The target was the Cupin 2 conserved barrel domain protein.

Target sequence: MDITRNCSQPSTEGPGEYFTGSARIDRLFDSQDEARAAAASVTFEPGARTAWHTHPLGQRLIVTCGCGLVQREGGEIEQILAGDVVWFSPGEKHWHGTTPDKAMTHIAIQEEQDGEVVTWLEHVTDEEYDPEVES

Starting nanobody, numbered sequentially along the chain: QVQLVESGGGLVQAGGSLRLSCGASGTTVIFDAMGWYRQASGKQRELVASIMSTGPTYYADSVKGRFTISRDNAKNTVYLQMNSLKPEDTAVYYCKAILFEHFPFENYWGQGTQVTVSS

Predicted complex (target, then binder):
């Protein structure tokens, strides 16, 4: 039995290659032995979001604070609130982040398959993020 | 030990061109993403362009249409072709590479190369 204390691990900034805006990543656990799941708590500052991406074994989000946004390819942007749980199916292209004016924190959980956890794709443009924003 | 080495910086007149190169040493793995950041004096470092090992590219609005990023995965090298340079492009340009082996990501930075655009 191992207990990892909160605030005992350094925070890292979400890379600009995979995020628009500012995001803080706090690791919770990595895959170990036969266990494939890895998790982090991710805090998005207003306007921040991931690039489009897929997970070979899907991804779960657990919203812990605030309100955020999710979208699957070909779907509408949907709001998520603290307490919500999101499931993205294996191979489903999606993004997640927060609203233009509010911060949001969620736990992200995904599984490793043959050394692969995620495939990062293109950034979410300002037009995609807020289609009413003037070009 | 992984090291990123930039080259191709220098002084150029406005409207000119430069080509930056960044090669990796100390590893044979292909980075999941490579890119260029810049930091002007007194400013925060900003992402200029990036390219994934799978092909997708990104450009900051300030450089779209003028800069082109490319990579050679076999050489673990990233290039930035900078055309129609403006004095506002004057900065130290940093190469960055990301390797996704752990969560969080492993980030590698070069030491930077100066680009100066005279009016």
């Amino acid at each position: 039995m191992d207990i990892t204390r909160n605030c005992s691990q350094p925070s890292t900034e979400g890379p600009g290659e995979y995020f628009t805006g500012s995001a803080r990543i706090d690791r919770l656990f990595d895959s170990q032995d036969e266990a494939r799941a890895a998790a982090a708590s991710v805090t998005f500052e207003p306007g921040a979001r991931t690039a489009w991406h897929t997970h070979p074994l899907g991804q779960r989000l657990i919203v812990t604070c605030g309100c955020g946004l999710v979208q699957r390819e070909g779907g509408e942007i949907e709001q998520i609130l603290a307490g919500d749980v999101v499931w993205f199916s294996p191979g489903e292209k999606h993004w997640h982040g927060t609203t233009p004016d509010k911060a949001m924190t969620h736990i992200a959980i995904q599984e490793e398959q043959d050394g692969e956890v995620v495939t990062w794709l293109e950034h979410v443009t300002d037009e995609e993020y807020d289609p009413e924003v003037e070009s | 030990q992984v090291q990123l080495v930039e080259s191709g910086g220098g002084l150029v007149q406005a409207g000119g061109s430069l080509r930056l190169s960044c090669g990796a040493s100390g590893t044979t793995v292909i980075f999941d993403a490579m890119g260029w950041y810049r930091q002007a004096s007194g400013k925060q470092r900003e992402l200029v362009a990036s390219i994934m090992s799978t092909g997708p590219t990104y450009y900051a609005d300030s450089v779209k249409g003028r800069f082109t990023i490319s990579r050679d995965n076999a050489k673990n090298t990233v290039y930035l072709q900078m055309n129609s340079l403006k004095p506002e492009d004057t900065a130290v340009y940093y190469c960055k590479a990301i390797l996704f082996e752990h969560f969080p990501f492993e980030n590698y930075w070069g030491q930077g190369t100066q680009v100066t655009v005279s009016s």

All structures and binding effects described here were predicted by computation, and none was measured.

## Mutant 1: I98L

The first swap, I98L, changed a binder residue in CDR3 that rested against the target's P15, E17 and Y18. The modelled interface improved, and this mutant became the incumbent, the design on which further swaps were made.

Leucine kept the same neighbours, so its different branching may have let the binder settle differently. Elsewhere, binder T54 gained a hydrogen bond to the backbone of target W120, and binder F103 reached target R27.

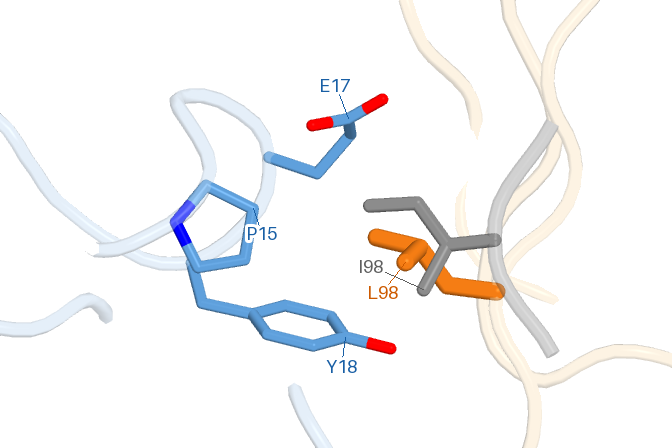
I98L beside target P15, E17 and Y18, with the old side chain gray, the new one orange and target residues blue. Each close-up shows one of several predicted models, with close polar atoms joined by dashes; the description keeps to bonds found in a majority of the models.

## Mutant 2: F105Y

F105Y added a hydroxyl to a CDR3 ring that touched target P15, Y18 and I25. The mutant underperformed in silico and was dropped. It could not be placed reliably on the target, leaving its contacts unknown, but a polar group may have been costly in those largely nonpolar surroundings.

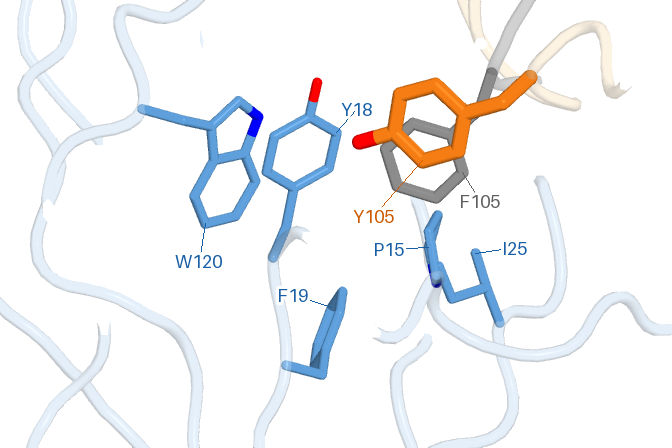
F105Y with target P15, Y18, F19, I25 and W120.

## Mutant 3: L98Y, E101W and F103L

L98Y, E101W and F103L came together in CDR3. L98 had lain against target P15, E17 and Y18, and F103 against target I25, R27 and A40, while E101 had no regular partner. Predicted binding was far weaker, and the incumbent stood.

No dependable binding arrangement emerged. Crowding at position 98, added bulk at 101 or loss of the ring at 103 could each have contributed.

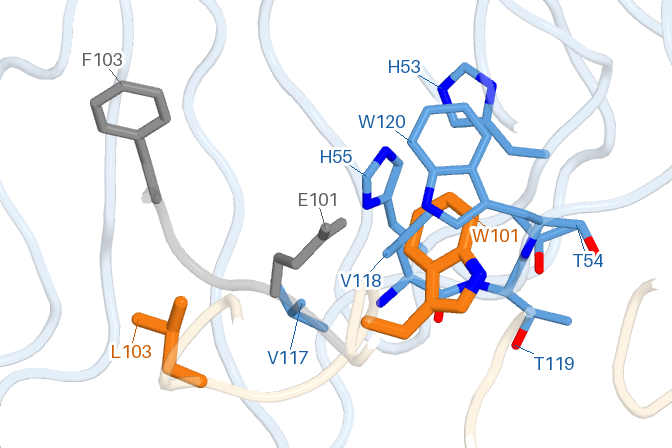
F103L and E101W, laid onto the incumbent's pose, near target H53 to H55 and V117 to W120.

## Mutant 4: P56H

In CDR2, P56H replaced a proline that leaned on target L121 and E122. The swap was predicted to destabilize the complex, so proline stayed.

Histidine touched the same residues, but the hydrogen bond from binder T54 to target W120 disappeared and CDR3 contacts shifted. Proline's compact, rigid ring may have held CDR2 in a more suitable shape.

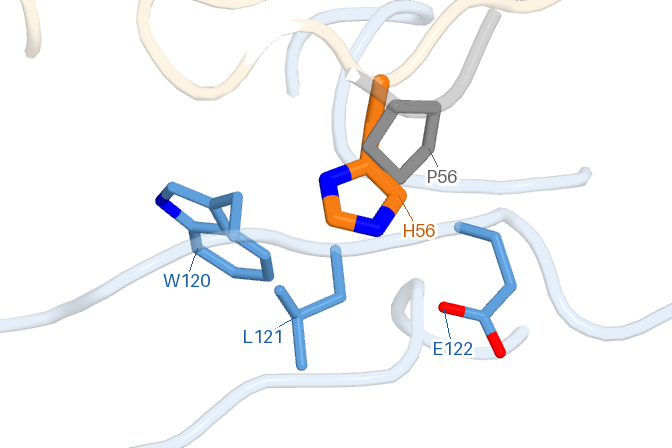
P56H next to target W120, L121 and E122.

## Mutant 5: P104R

P104R put a long, positively charged side chain at a CDR3 position that had no lasting target contact in the incumbent. The modelled interface improved greatly, making this mutant the new incumbent.

Arginine formed a salt bridge with target D30 and lay along target R27, despite their like charges. Binder H102 and F103 also gained contact with target A38, and F103 with A39, although the T54 hydrogen bond was lost. The salt bridge and closer seating of the loop probably outweighed any repulsion.

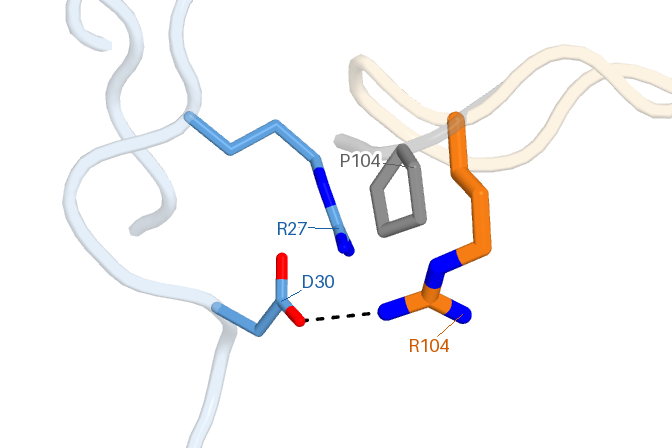
P104R with target R27 and D30.

## Mutant 6: V29F

V29F enlarged a CDR1 residue that did not consistently touch the target. Predicted binding was essentially unchanged, and the swap was not kept. Phenylalanine found no partner either, so its extra nonpolar surface apparently went unused.

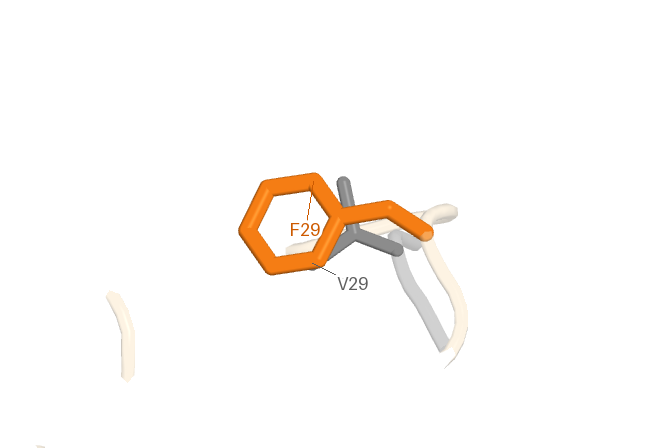
V29F, with no target residue close enough to draw.

## Mutant 7: T54G

T54G removed the side chain of a CDR2 threonine that by now had no persistent contact with the target. The mutant performed on a par with the incumbent in silico, and threonine remained. Glycine was equally disengaged, suggesting that the side chain contributed little in this background.

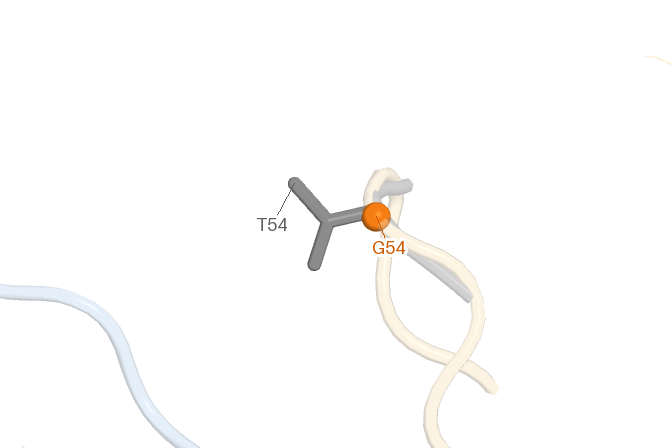
T54G, with no target residue within drawing range.

## Mutant 8: Y58T

Y58T shortened the CDR2 residue that sat against target H123. The modelled interface deteriorated sharply, and the incumbent kept its tyrosine.

Threonine still touched H123 and even formed a hydrogen bond with it, while binder T54 regained its bond to target W120. However, framework L47 lost contact with target G16. The broad aromatic face of tyrosine probably offered something that the new hydrogen bonds could not replace.

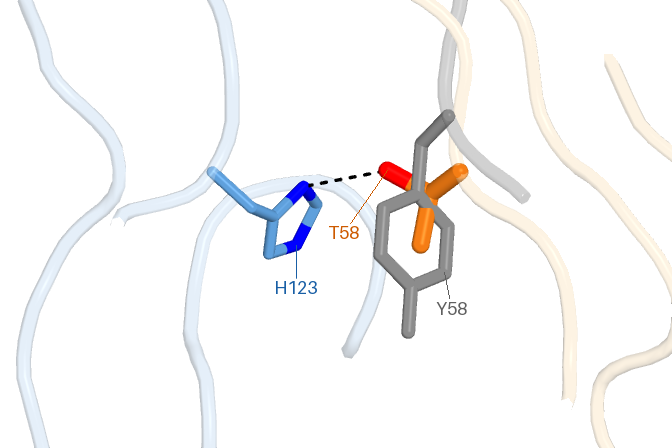
Y58T beside target H123.

## Mutant 9: E106D

E106D trimmed an acidic CDR3 side chain that had no regular partner on the target. It was predicted neither to stabilize nor to destabilize the complex appreciably, and was left behind. Aspartate kept the charge and also stayed out of the interface, which likely explained the tie.

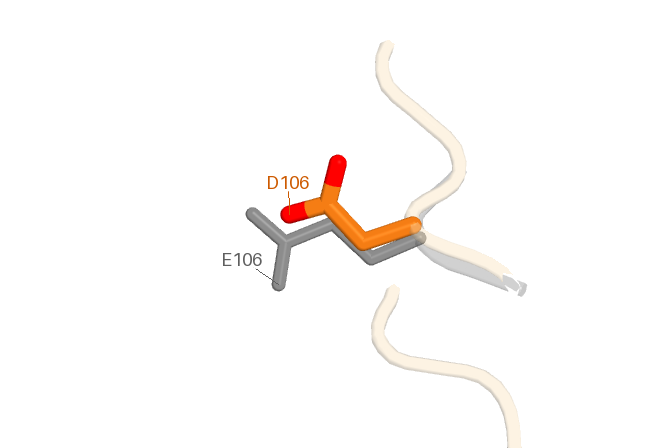
E106D, with no target residue near enough to show.

## Mutant 10: Y58N, H102W and R104N

This mutant combined Y58N in CDR2 with H102W and R104N in CDR3. On the target, Y58 had touched H123, H102 had met A38, E112 and V117, and R104 had paired with D30 alongside R27. The combination underperformed badly in silico and was discarded.

N58 still met H123, W102 spread over target S31, R36, A38 and E112, and N104 hydrogen-bonded to R27. Losing the salt bridge and the ring at 58 plausibly outweighed the gains, though the swaps could not be judged separately.

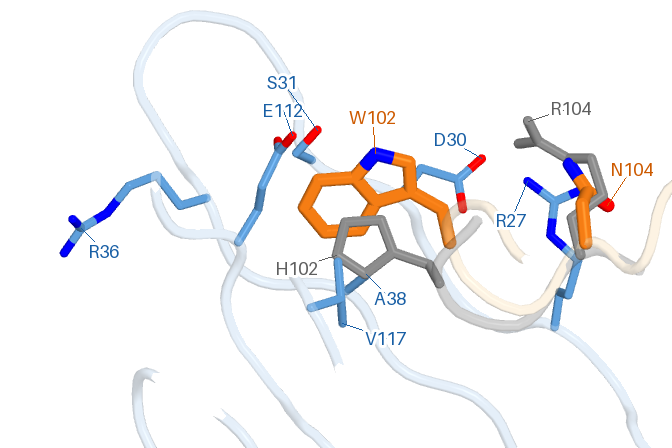
H102W and R104N among target R27, D30, S31, R36, A38, E112 and V117.

## Mutant 11: D32W

D32W replaced a small CDR1 acid that only grazed target Y18. Predicted binding became much weaker, so aspartate was retained.

Tryptophan reached target V118, and binder H102 gained hydrogen bonds to target S31 and E112, but binder F100 lost its hold on Y18. The bulky ring may have disturbed the fit of CDR3 around that tyrosine.

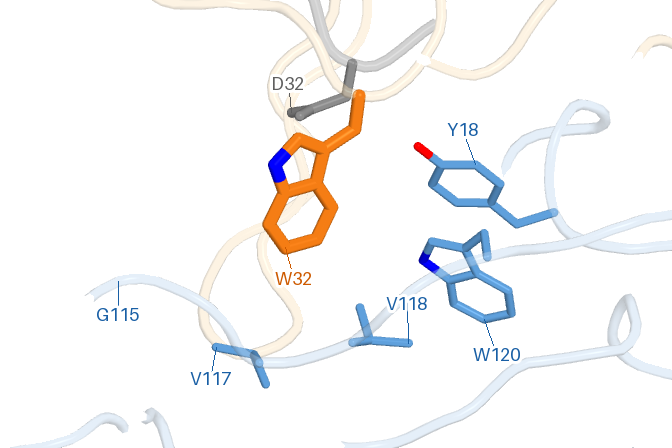
D32W with target Y18, G115, V117, V118 and W120.

## Mutant 12: L98W

L98W introduced tryptophan where the CDR3 leucine nestled against target P15, E17 and Y18. The swap was predicted to destabilize the complex severely and was rejected.

The mutant had no trustworthy placement on the target. Together with the earlier mutant containing L98Y, this suggested that the site had room for a branched aliphatic side chain but not a large ring.

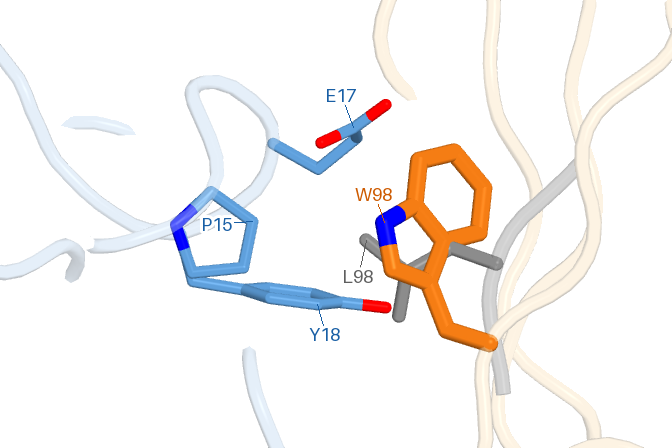
L98W beside target P15, E17 and Y18.

## Mutant 13: D32Y, K96Y and F100M

D32Y in CDR1 accompanied K96Y and F100M in CDR3. D32 had brushed target Y18, K96 had formed a salt bridge with target E17, and F100 had contacted target Y18, V117 and V118. The modelled interface deteriorated greatly, leaving the incumbent in place.

The new contacts could not be established. Removing the positive partner of E17 was a plausible cause, but so were added bulk at 32 and the missing ring at 100.

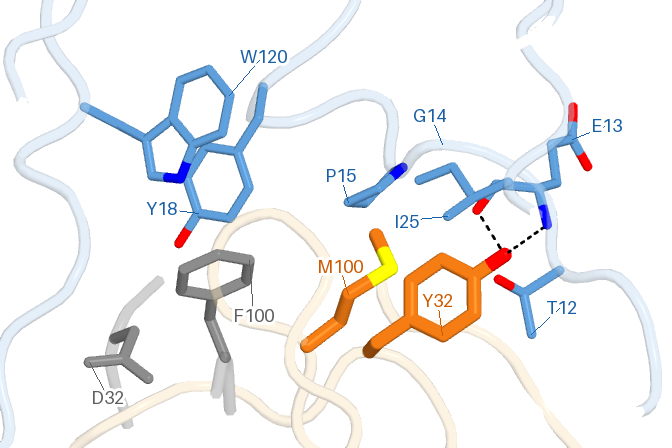
F100M and D32Y with target T12 to P15, Y18, I25 and W120.

## Mutant 14: M52Y

M52Y exchanged the flexible CDR2 methionine that lay against target Y18 and W120 for a stiffer aromatic residue. Predicted binding stayed about level, and methionine was kept.

Tyrosine touched target E17 and Y18 and hydrogen-bonded to the E17 backbone, but no longer reached W120. The polar gain may have roughly balanced the nonpolar loss.

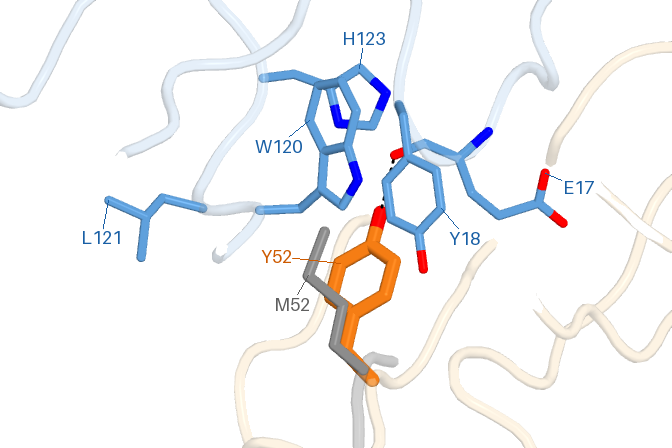
M52Y among target E17, Y18, W120, L121 and H123.

## Mutant 15: L98I, H102N and F105V

L98I restored the original CDR3 isoleucine, alongside H102N and F105V. On the target, L98 had touched P15, E17 and Y18; H102 had met A38, E112 and V117; and F105 had covered P15, Y18 and I25. The mutant outperformed the incumbent in silico, and all three swaps were carried forward.

I98 kept leucine's partners, while N102 retained only V117 and V105 only P15. Meanwhile, binder F100 left target V118 and gained P15, and binder A33 and S50 met Y18 and E17, respectively. Smaller side chains may have let the binder settle around this target loop, but no single swap could be credited.

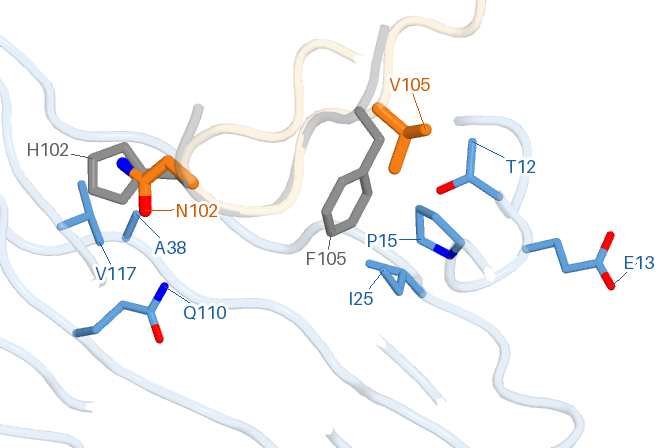
H102N and F105V with target T12, E13, P15, I25, A38, Q110 and V117.

## Mutant 16: M52Y

M52Y was tried on the new incumbent, where methionine still touched target Y18 and W120. Predicted binding was weaker, and the swap was not adopted.

Tyrosine again bonded to the backbone of target E17, this time keeping Y18 and W120 and adding L121. However, binder S50 lost E17 and binder P56 lost L121. The ring may have displaced its neighbours, making a previously neutral swap costly in this background.

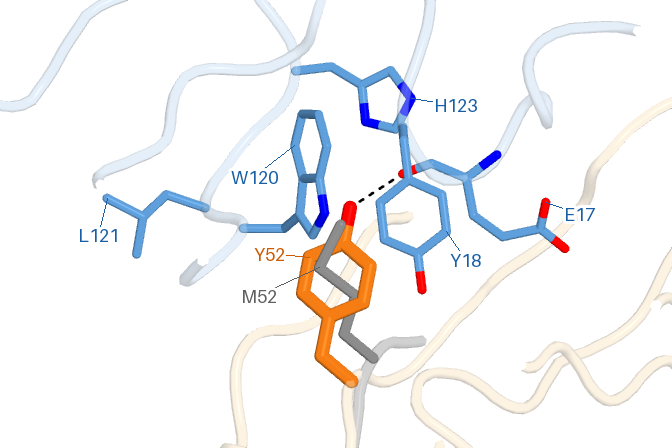
M52Y with target E17, Y18, W120, L121 and H123.

## Mutant 17: V29F

V29F was also repeated, with the CDR1 valine still lacking a consistent target partner. The modelled interface was about as good as before, and the incumbent stood. Phenylalanine again made no lasting contact, probably because it sat too far from the target.

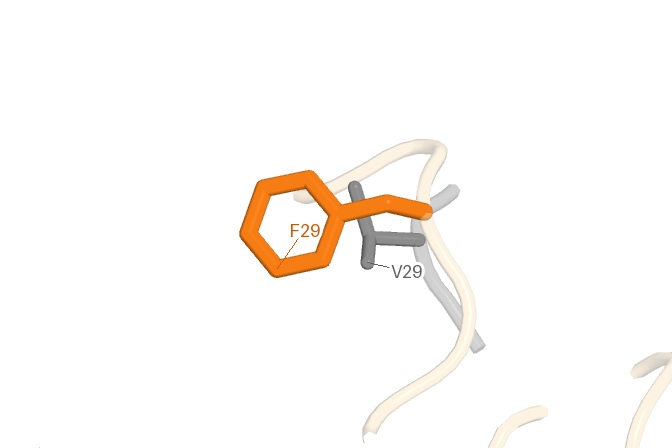
V29F, with no target residue close enough to appear.

## The resulting design

Mutant 15 was the best design overall, differing from the start by H102N, P104R and F105V. It far outperformed the starting nanobody in silico, and its interface was modelled with confidence.

Final sequence: QVQLVESGGGLVQAGGSLRLSCGASGTTVIFDAMGWYRQASGKQRELVASIMSTGPTYYADSVKGRFTISRDNAKNTVYLQMNSLKPEDTAVYYCKAILFENFRVENYWGQGTQVTVSS

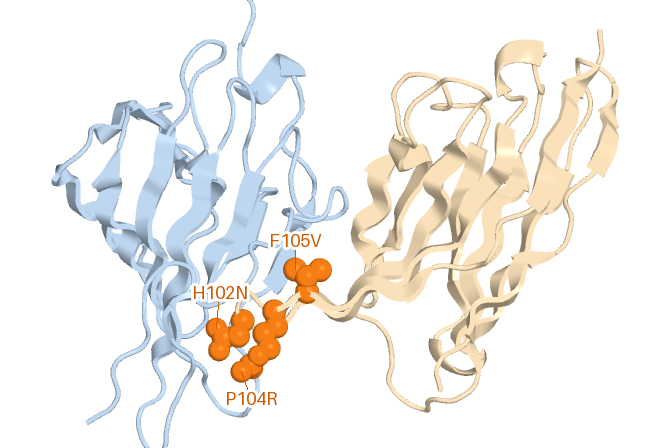
The whole final complex, with the target pale blue, the binder pale orange and side chains that differ from the start as orange spheres.

## What the predictions favored

The predictions favored a close fit around the target loop from P15 to Y18. Binder K96 supplied a positive charge for target E17, framework Y37 gave it a hydrogen bond, and isoleucine or leucine suited position 98. In the final design, binder F100 lay among target P15, Y18, F19, I25 and W120, while smaller residues sufficed at 102 and 105.

Elsewhere in CDR3, arginine at 104 was favored for reaching target D30, with the F103 ring resting on the target strands around R27, A39 and A40. In CDR2, the preferred set was flexible M52 against target Y18 and W120, compact P56 against L121, and aromatic Y58 against H123.

The predictions disfavored large rings at binder positions 32 and 98, small polar residues at 58, histidine at 56 and tyrosine at 105, while the swaps at 29, 54 and 106 offered nothing. Extra hydrogen bonds did not strengthen predicted binding when they came at the expense of existing nonpolar contacts or a salt bridge.